Student: How does the starting design, an 84-residue minibinder, sit on the PDZ GRASP-type domain of Saccharomyces cerevisiae GRASP65 homolog protein 1?

Target: SGLRIVWVDEMQFQLQSFFDYIVGFNDDPVPVVSNQHGFSYPDYRRITSIFNEHCGRTLKVNIWSAKGGTFRDEYISIISKESDDLDDVSLNHDERRPSSGEAHQFQALGFKVQWTPL

Starting design: QEEEEEEELGGYTLRFLLRRRPLKKGYQWYPVLIRIRDKNGNVRRRAAVFARTKDNPEATRRIWAQARKVARELVAKLEAREAQ

Predicted complex (target, then binder):
């Protein structure tokens, strides 16, 4: 499984929507948590923490591309924290549940992802 | 608005593309795209620097400085791998 890129801002040229999948960070797999039904979903709080821990530093993002079935690394650095601008955060805990169909936006990076089986 | 720069370092060509997108509340989003090519023209590393900050000349200079820092770090890692 991987975080499929499902939307990119027109000024984001690092990633290609629908073809690129994030499969790890610094050569570690995407962090996951299990829900109450035993399904594994991305730990988006941990992923945001990984980005924030690398503010002012360089993070290696491991990519698999469905175009040609190849791996590559993309490197990113964020100067400011990815915290105040998560527009897709659910409104309250009781109504929010993770699912394989739910997209997540990283606004400071200009893309949205969706957890997808490979 | 688009700014492009190119520089040479350690036998690599570093190309930088800075773009700006207005956001709400006077903020700007600044992706800087970085490509590092070897002497044969092959892209060895691809990177980006992202910033969201109020639009001013100091922010632009800081963003460029971070982009050059990232590129230098990646070249250093490439050179270290070649020495092994």
């Amino acid at each position: 499984s991987g975080l499929r890129i499902v939307w990119v801002d027109e000024m984001q040229f690092q990633l290609q929507s629908f073809f690129d999948y994030i499969v790890g960070f610094n050569d570690d797999p995407v962090p996951v948590v299990s829900n109450q039904h035993g399904f594994s979903y991305p730990d988006y709080r941990r992923i945001t923490s990984i980005f924030n821990e690398h503010c002012g530093r360089t993070l290696k993002v491991n990519i698999w591309s469905a175009k040609g079935g190849t791996f590559r690394d993309e490197y990113i650095s964020i100067i400011s924290k990815e915290s105040d601008d998560l527009d897709d955060v659910s409104l309250n805990h009781d109504e929010r549940r993770p699912s394989s169909g739910e997209a997540h936006q990283f606004q400071a990076l200009g893309f949205k992802v969706q957890w997808t089986p490979l | 608005q688009e700014e492009e720069e190119e520089e040479e370092l350690g036998g690599y060509t570093l190309r930088f593309l800075l773009r700006r997108r207005p956001l709400k509340k006077g903020y700007q989003w600044y992706p800087v795209l970085i490509r590092i090519r070897d002497k044969n023209g092959n892209v060895r590393r691809r990177a980006a620097v992202f910033a969201r900050t109020k639009d001013n000349p100091e922010a632009t200079r800081r963003i460029w400085a971070q982009a050059r820092k990232v590129a230098r770090e990646l070249v250093a890692k490439l050179e270290a791998r070649e020495a092994q």

Tutor: All structures and outcomes here are computed predictions about the interface, not measurements. The binder's fourth strand extends a target sheet, with Arg46, Ala48 and Phe50 making backbone hydrogen bonds to target Tyr75, Ser77 and Ile79. Binder Phe50 nestles against target Gln12, Ile76 and Leu109. Neighboring strands cover target Asp9, Met11 and Phe13, while the helix reaches target Gly56 and Thr58.

Student: Which way does affinity move with W29M, L33G, R35T and F50Y?

Tutor: It is predicted to stay put. Binder Tyr50 adds hydrogen bonds to target Gln12 and Gln14, but Met29 trades tryptophan's contacts with target Asp9, Ala108 and Gly110 for Met11. Gains and losses may cancel.

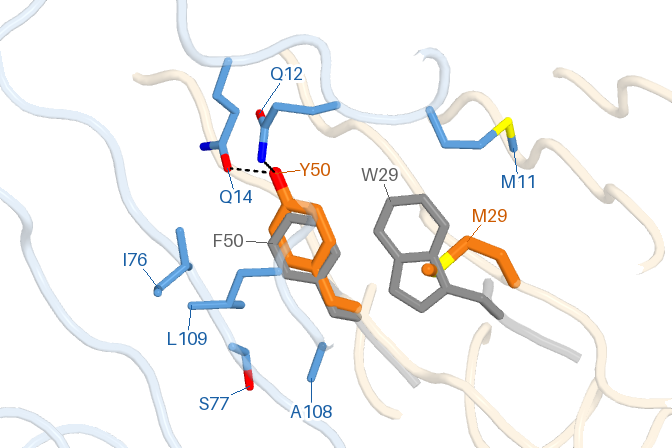
F50Y and W29M, old side chains gray and new orange, with target Met11, Gln12 and Gln14 in blue. In every panel, a dashed line is a polar contact in that particular model; the text counts only contacts that most of the models share.

Student: Would adopting P31A, R46Q, A48I and F50I improve the design?

Tutor: No, the prediction is a sideways move. Binder position 46 loses its salt bridge to target Glu74. Target Gln12 and Ile76 pass from binder position 50 to Ile48, which may compensate for the missing ring.

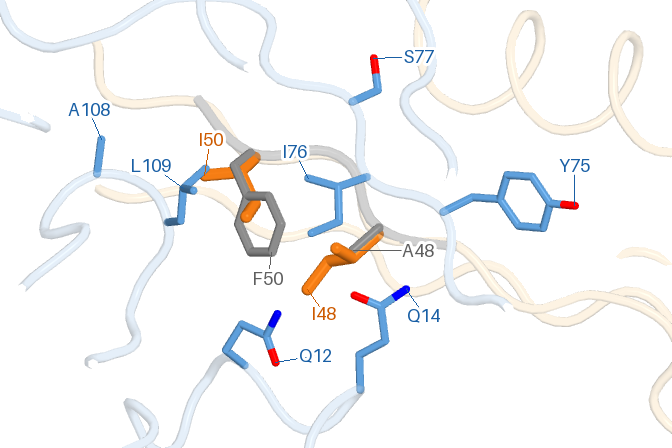
F50I and A48I with target Gln12, Ile76 and Leu109.

Student: How does a candidate with R35L and A51Y compare?

Tutor: It probably matches the start. Binder Tyr51 keeps alanine's contact with target Ile79 and adds Ser80, but binder Ile63 loses its own contact with that isoleucine.

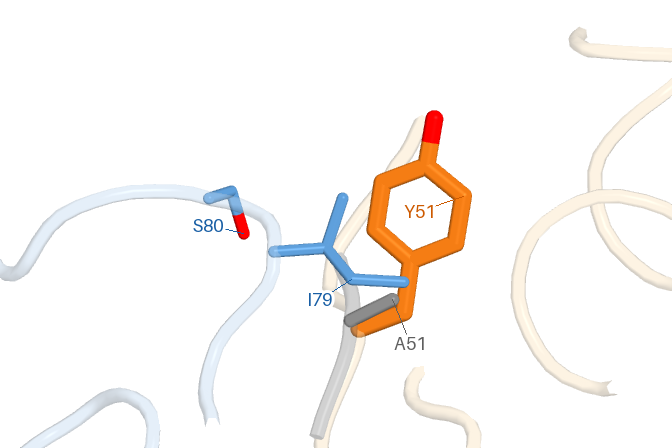
A51Y with target Ile79 and Ser80.

Student: Where do W29R, R46K, A48S and Q66W take affinity?

Tutor: Downward, in the prediction. Binder Arg29 forms a salt bridge with target Asp9 but gives up tryptophan's broad packing, and binder Trp66 loses glutamine's hydrogen bond to the target Gly56 backbone. Either loss could contribute.

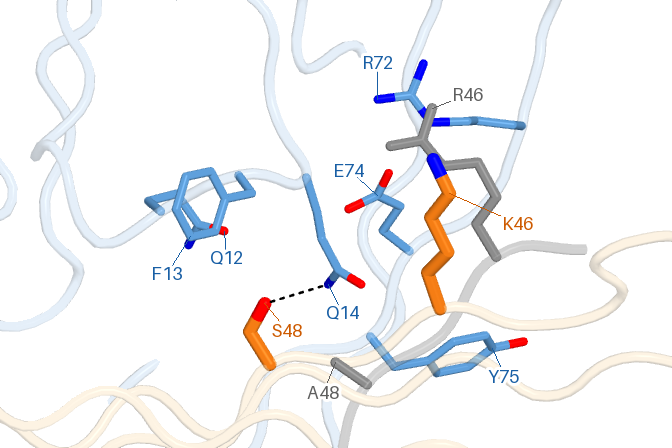
R46K and A48S with target Gln14, Arg72 and Glu74.

Student: Would switching to just L33G and F50Y help?

Tutor: Yes, a predicted improvement, and both carry forward. Binder Tyr50 keeps the ring's packing and adds hydrogen bonds to target Gln12 and Gln14, whose amides suit a hydroxyl. Binder Gly33 largely releases target Phe13, while binder Pro31 settles against target Met11 and Phe13. Evidently W29M, R35T or both mask this benefit in the first candidate.

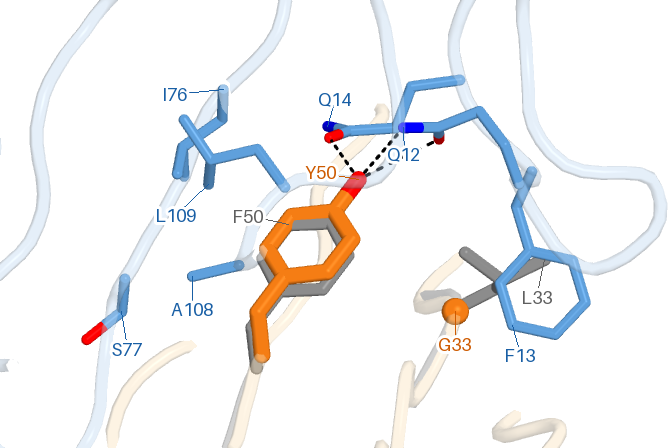
F50Y and L33G with target Gln12, Phe13 and Gln14.

Student: How do V32L, R35L and A51Y fare against the best design so far?

Tutor: They probably underperform it. Both new leucines reach target Phe13, but target Asp9 loses its salt bridge with binder Arg21 and its contact with binder Trp29, which may outweigh the added packing.

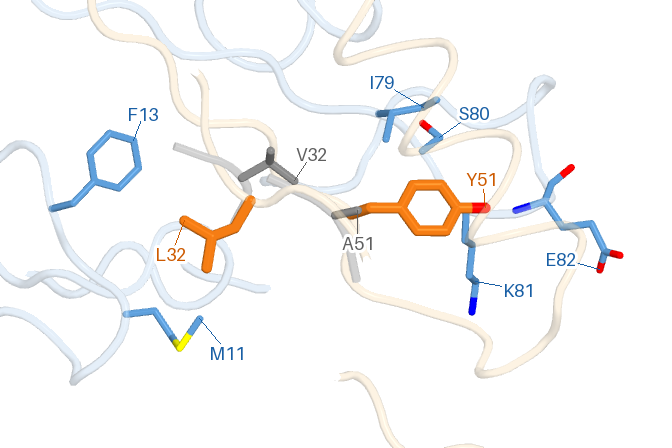
A51Y and V32L with target Met11, Phe13, Ile79 and Glu82.

Student: What happens to affinity with L17F, W29Y, Y50A and E79A?

Tutor: Predicted affinity falls sharply. Binder Ala50 keeps the backbone pairing, but a methyl cannot fill the space among target Gln12, Gln14, Ile76 and Leu109. Binder Tyr29 also loses tryptophan's packing, and Phe17 only grazes target Phe13, so the cost may be shared.

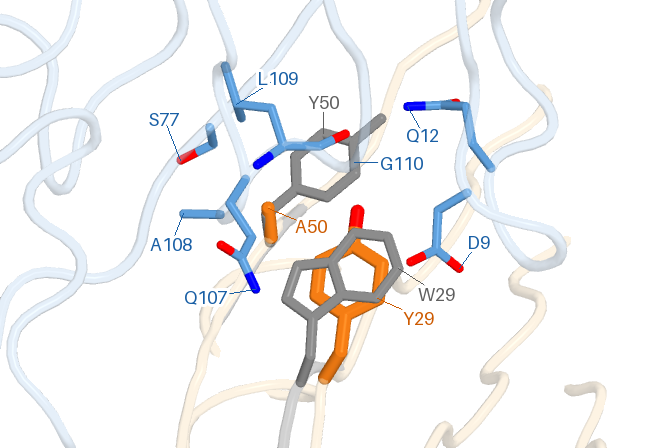
Y50A and W29Y with target Asp9, Gln12 and Leu109.

Student: Would taking V32L, A51Y and K54A be an improvement?

Tutor: Yes, by prediction, and all three are kept. Their own contact partners stay the same, but binder Val49 now meets target Ser77, and binder Arg52 makes a backbone hydrogen bond to target Ser80. Perhaps the strand seats better. The similar earlier candidate has R35L instead of K54A, so that difference matters.

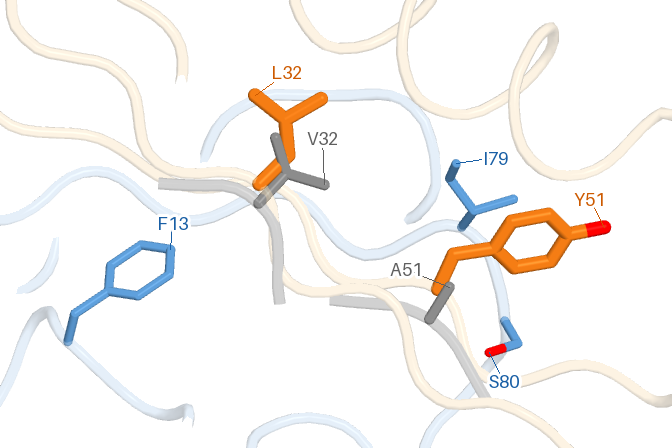
A51Y and V32L with target Phe13, Ile79 and Ser80.

Student: How do you rate G10K, R20K, N56S and P57A?

Tutor: This candidate probably equals the best design so far. The three loop positions make no lasting target contact before or after, and binder position 20 only brushes target Met11.

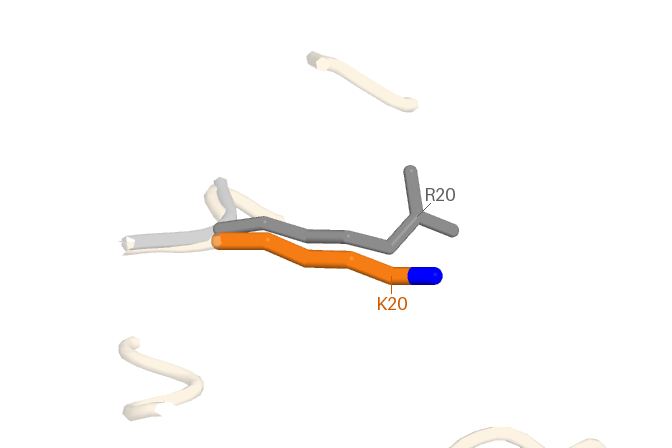
R20K, with no target residue near enough to draw.

Student: Which direction does affinity go with R62F, K69Y and E73Q?

Tutor: Down, as modelled. Binder Tyr69 loses lysine's hydrogen bond to the target Gly56 backbone, plausibly easier for a flexible amine to reach. Binder Gln73 still bonds to target Thr58, while binder Val49 slips off target Ser77.

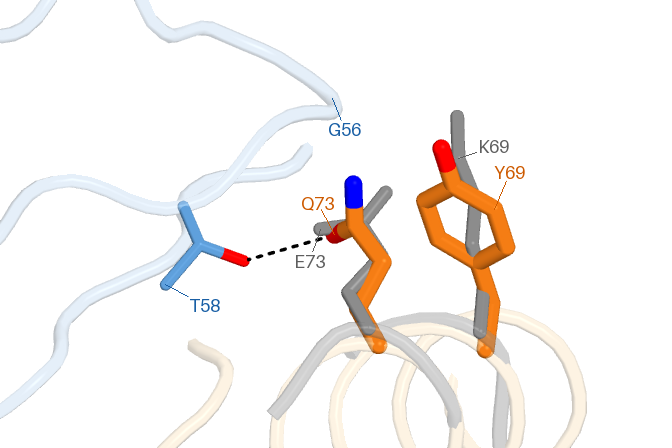
E73Q and K69Y with target Gly56 and Thr58.

Student: Would the design benefit from Y30L, P31A, E58K and K77E?

Tutor: Yes, a slight gain is predicted, and these carry forward. Binder Ala31 covers target Met11 and Phe13 as proline does. Binder Arg19 and Arg52 gain hydrogen bonds to the target backbone at Glu10 and Gln107, while binder Trp29 loses one. The contacts single out no change.

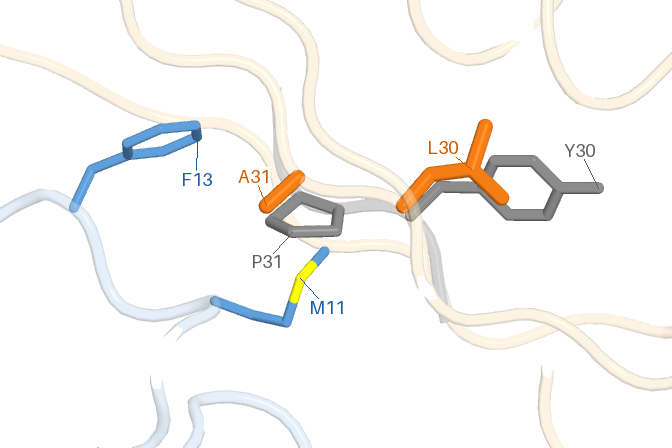
P31A and Y30L with target Met11 and Phe13.

Student: How do E5R, Y27R, Y50F and A54K compare?

Tutor: They probably leave things level. Binder Phe50 loses the hydroxyl's hydrogen bonds but retains most ring packing, and binder Arg27 exchanges contact with target Leu91 for a salt bridge to Asp85.

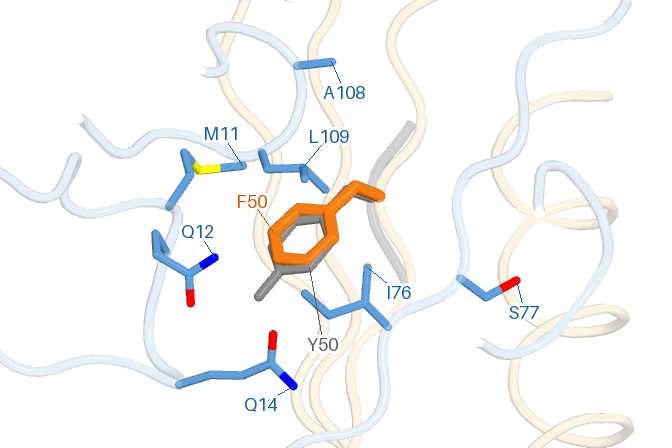
Y50F with target Gln12, Gln14 and Ile76.

Student: Where does affinity head with Y50F and T53G?

Tutor: Nowhere, according to the prediction. Binder Phe50 lets go of target Gln12 and Gln14 yet stays against Ile76 and Leu109, while binder Gly53 hardly reaches the target. This suggests hydrophobic filling matters more than the hydroxyl.

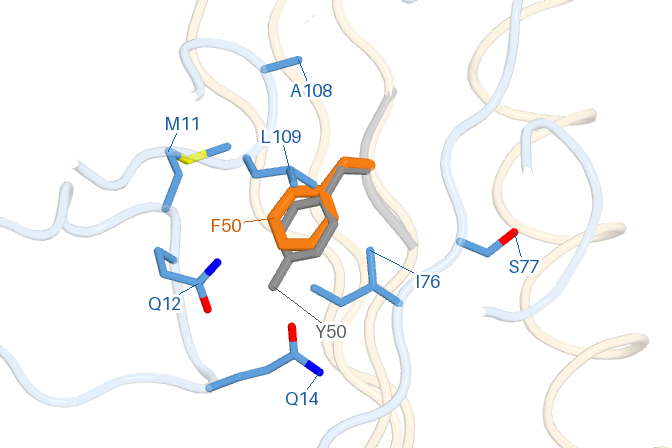
Y50F with target Gln12, Ile76 and Leu109.

Student: Would swapping in A48T, T53H, K69Q and E73Q help?

Tutor: No, a slight setback is expected. Binder Thr48 keeps alanine's contacts, but the helix loses hydrogen bonds from positions 69 and 73 to target Gly56 and Thr58, a possible cause.

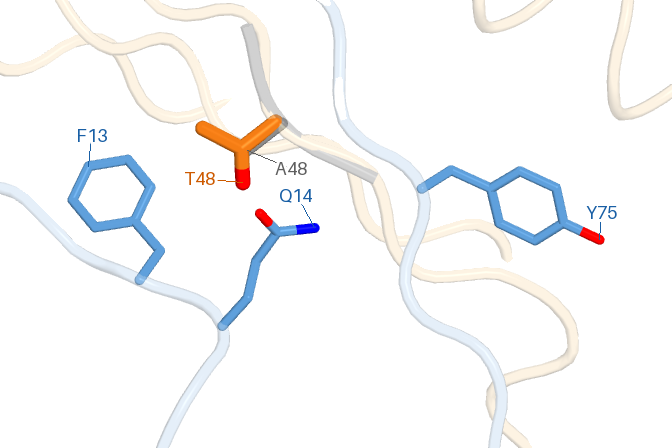
A48T with target Phe13, Gln14 and Tyr75.

Student: How does a candidate with R19A, R62I and V70T perform?

Tutor: Probably on a par with the best design so far. Binder Ala19 gives up target Glu10 and Phe13, and binder Gln66 loses its hydrogen bonds. A new one from binder Thr70 to target Thr58 may help compensate.

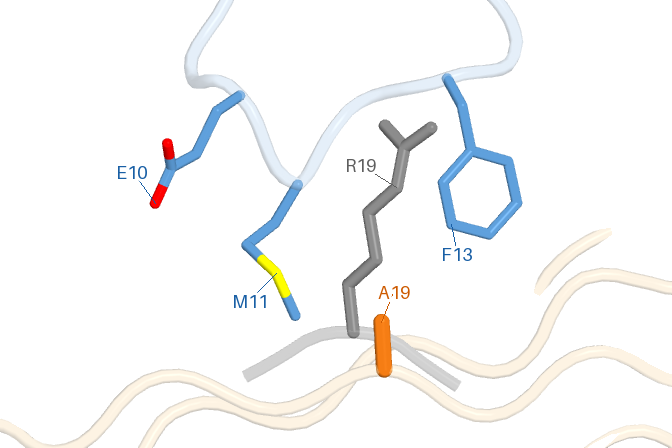
R19A with target Glu10, Met11 and Phe13.

Student: How does affinity respond to R19V, R46W and R52N?

Tutor: It is predicted to drop. Uncharged Trp46 on the binder cannot keep the salt bridge to target Glu74, and the other two changes remove hydrogen bonds to target Glu10, Ser80 and Gln107. These polar losses may add up.

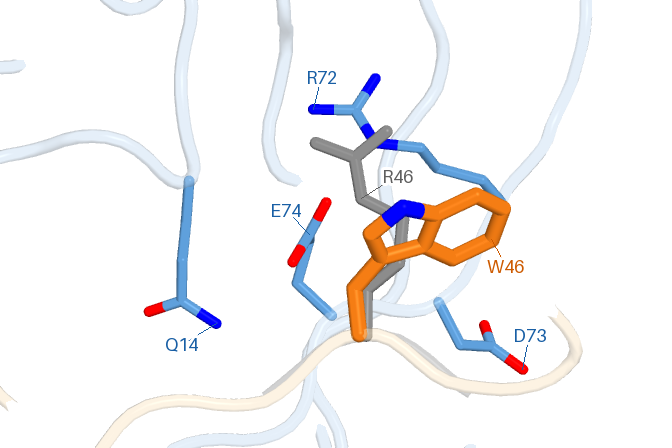
R46W with target Arg72 and Glu74.

Student: Would R19Y, R46Q, A48L and E73K make a better design?

Tutor: No, the predicted setback is large, and the binder shifts on the target. The salt bridge to target Glu74 and hydrogen bond to Thr58 disappear. Binder Leu48 adds bulk against target Gln12 and Phe13, possibly prompting the shift. Yet R46Q with a bulky Ile48 is tolerated earlier, alongside the smaller Ile50, so context probably matters.

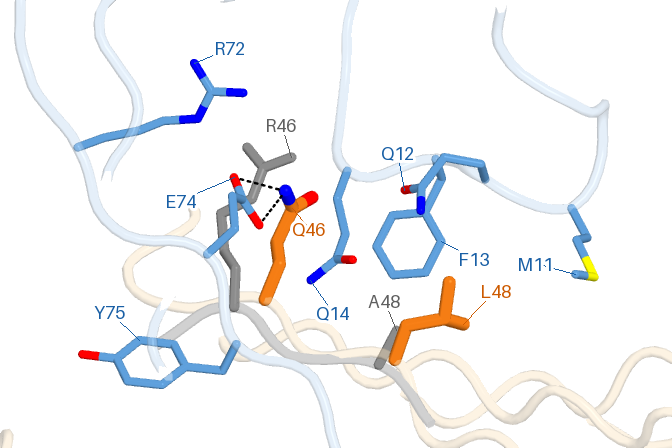
A48L and R46Q with target Gln12, Phe13, Gln14 and Glu74.

Student: Which design comes out best overall?

Tutor: The one carrying Y30L, P31A, V32L, L33G, F50Y, A51Y, K54A, E58K and K77E. It is predicted to be far better than the start, with a confidently modelled interface.

Final design: QEEEEEEELGGYTLRFLLRRRPLKKGYQWLALGIRIRDKNGNVRRRAAVYYRTADNPKATRRIWAQARKVARELVAELEAREAQ

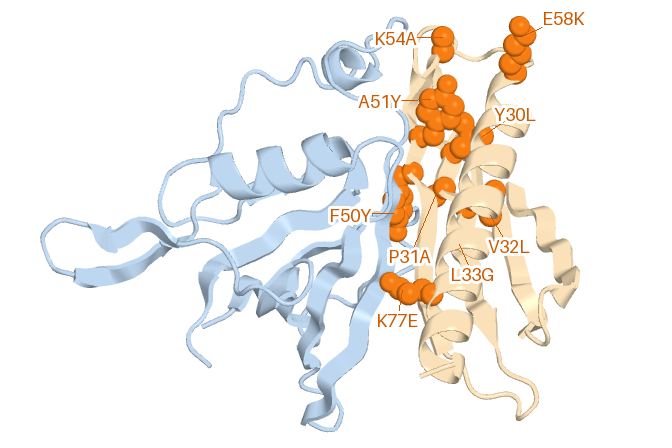
The final complex, target pale blue and binder pale orange, with changed side chains as orange spheres.

Student: What does this target want from a binder?

Tutor: The predictions favor a strand paired with target Tyr75, Ser77 and Ile79, with a large hydrophobic side chain at binder position 50 facing target Ile76 and Leu109. Tyrosine and phenylalanine both serve, beside a small residue at 48. They also favor binder Trp29 and Arg21 near target Asp9, small residues at binder positions 31 and 33 by target Phe13, and binder Arg46 opposite target Glu74. On the helix, Gln66, Lys69 and Glu73 supply hydrogen bonds to target Gly56, Ser77 and Thr58.

The predictions discourage stripping the large rings from binder positions 29 and 50 together, replacing several interface arginines at once, or giving up Lys69 and Glu73. Because the changes come in groups, each preference for a single position remains an inference.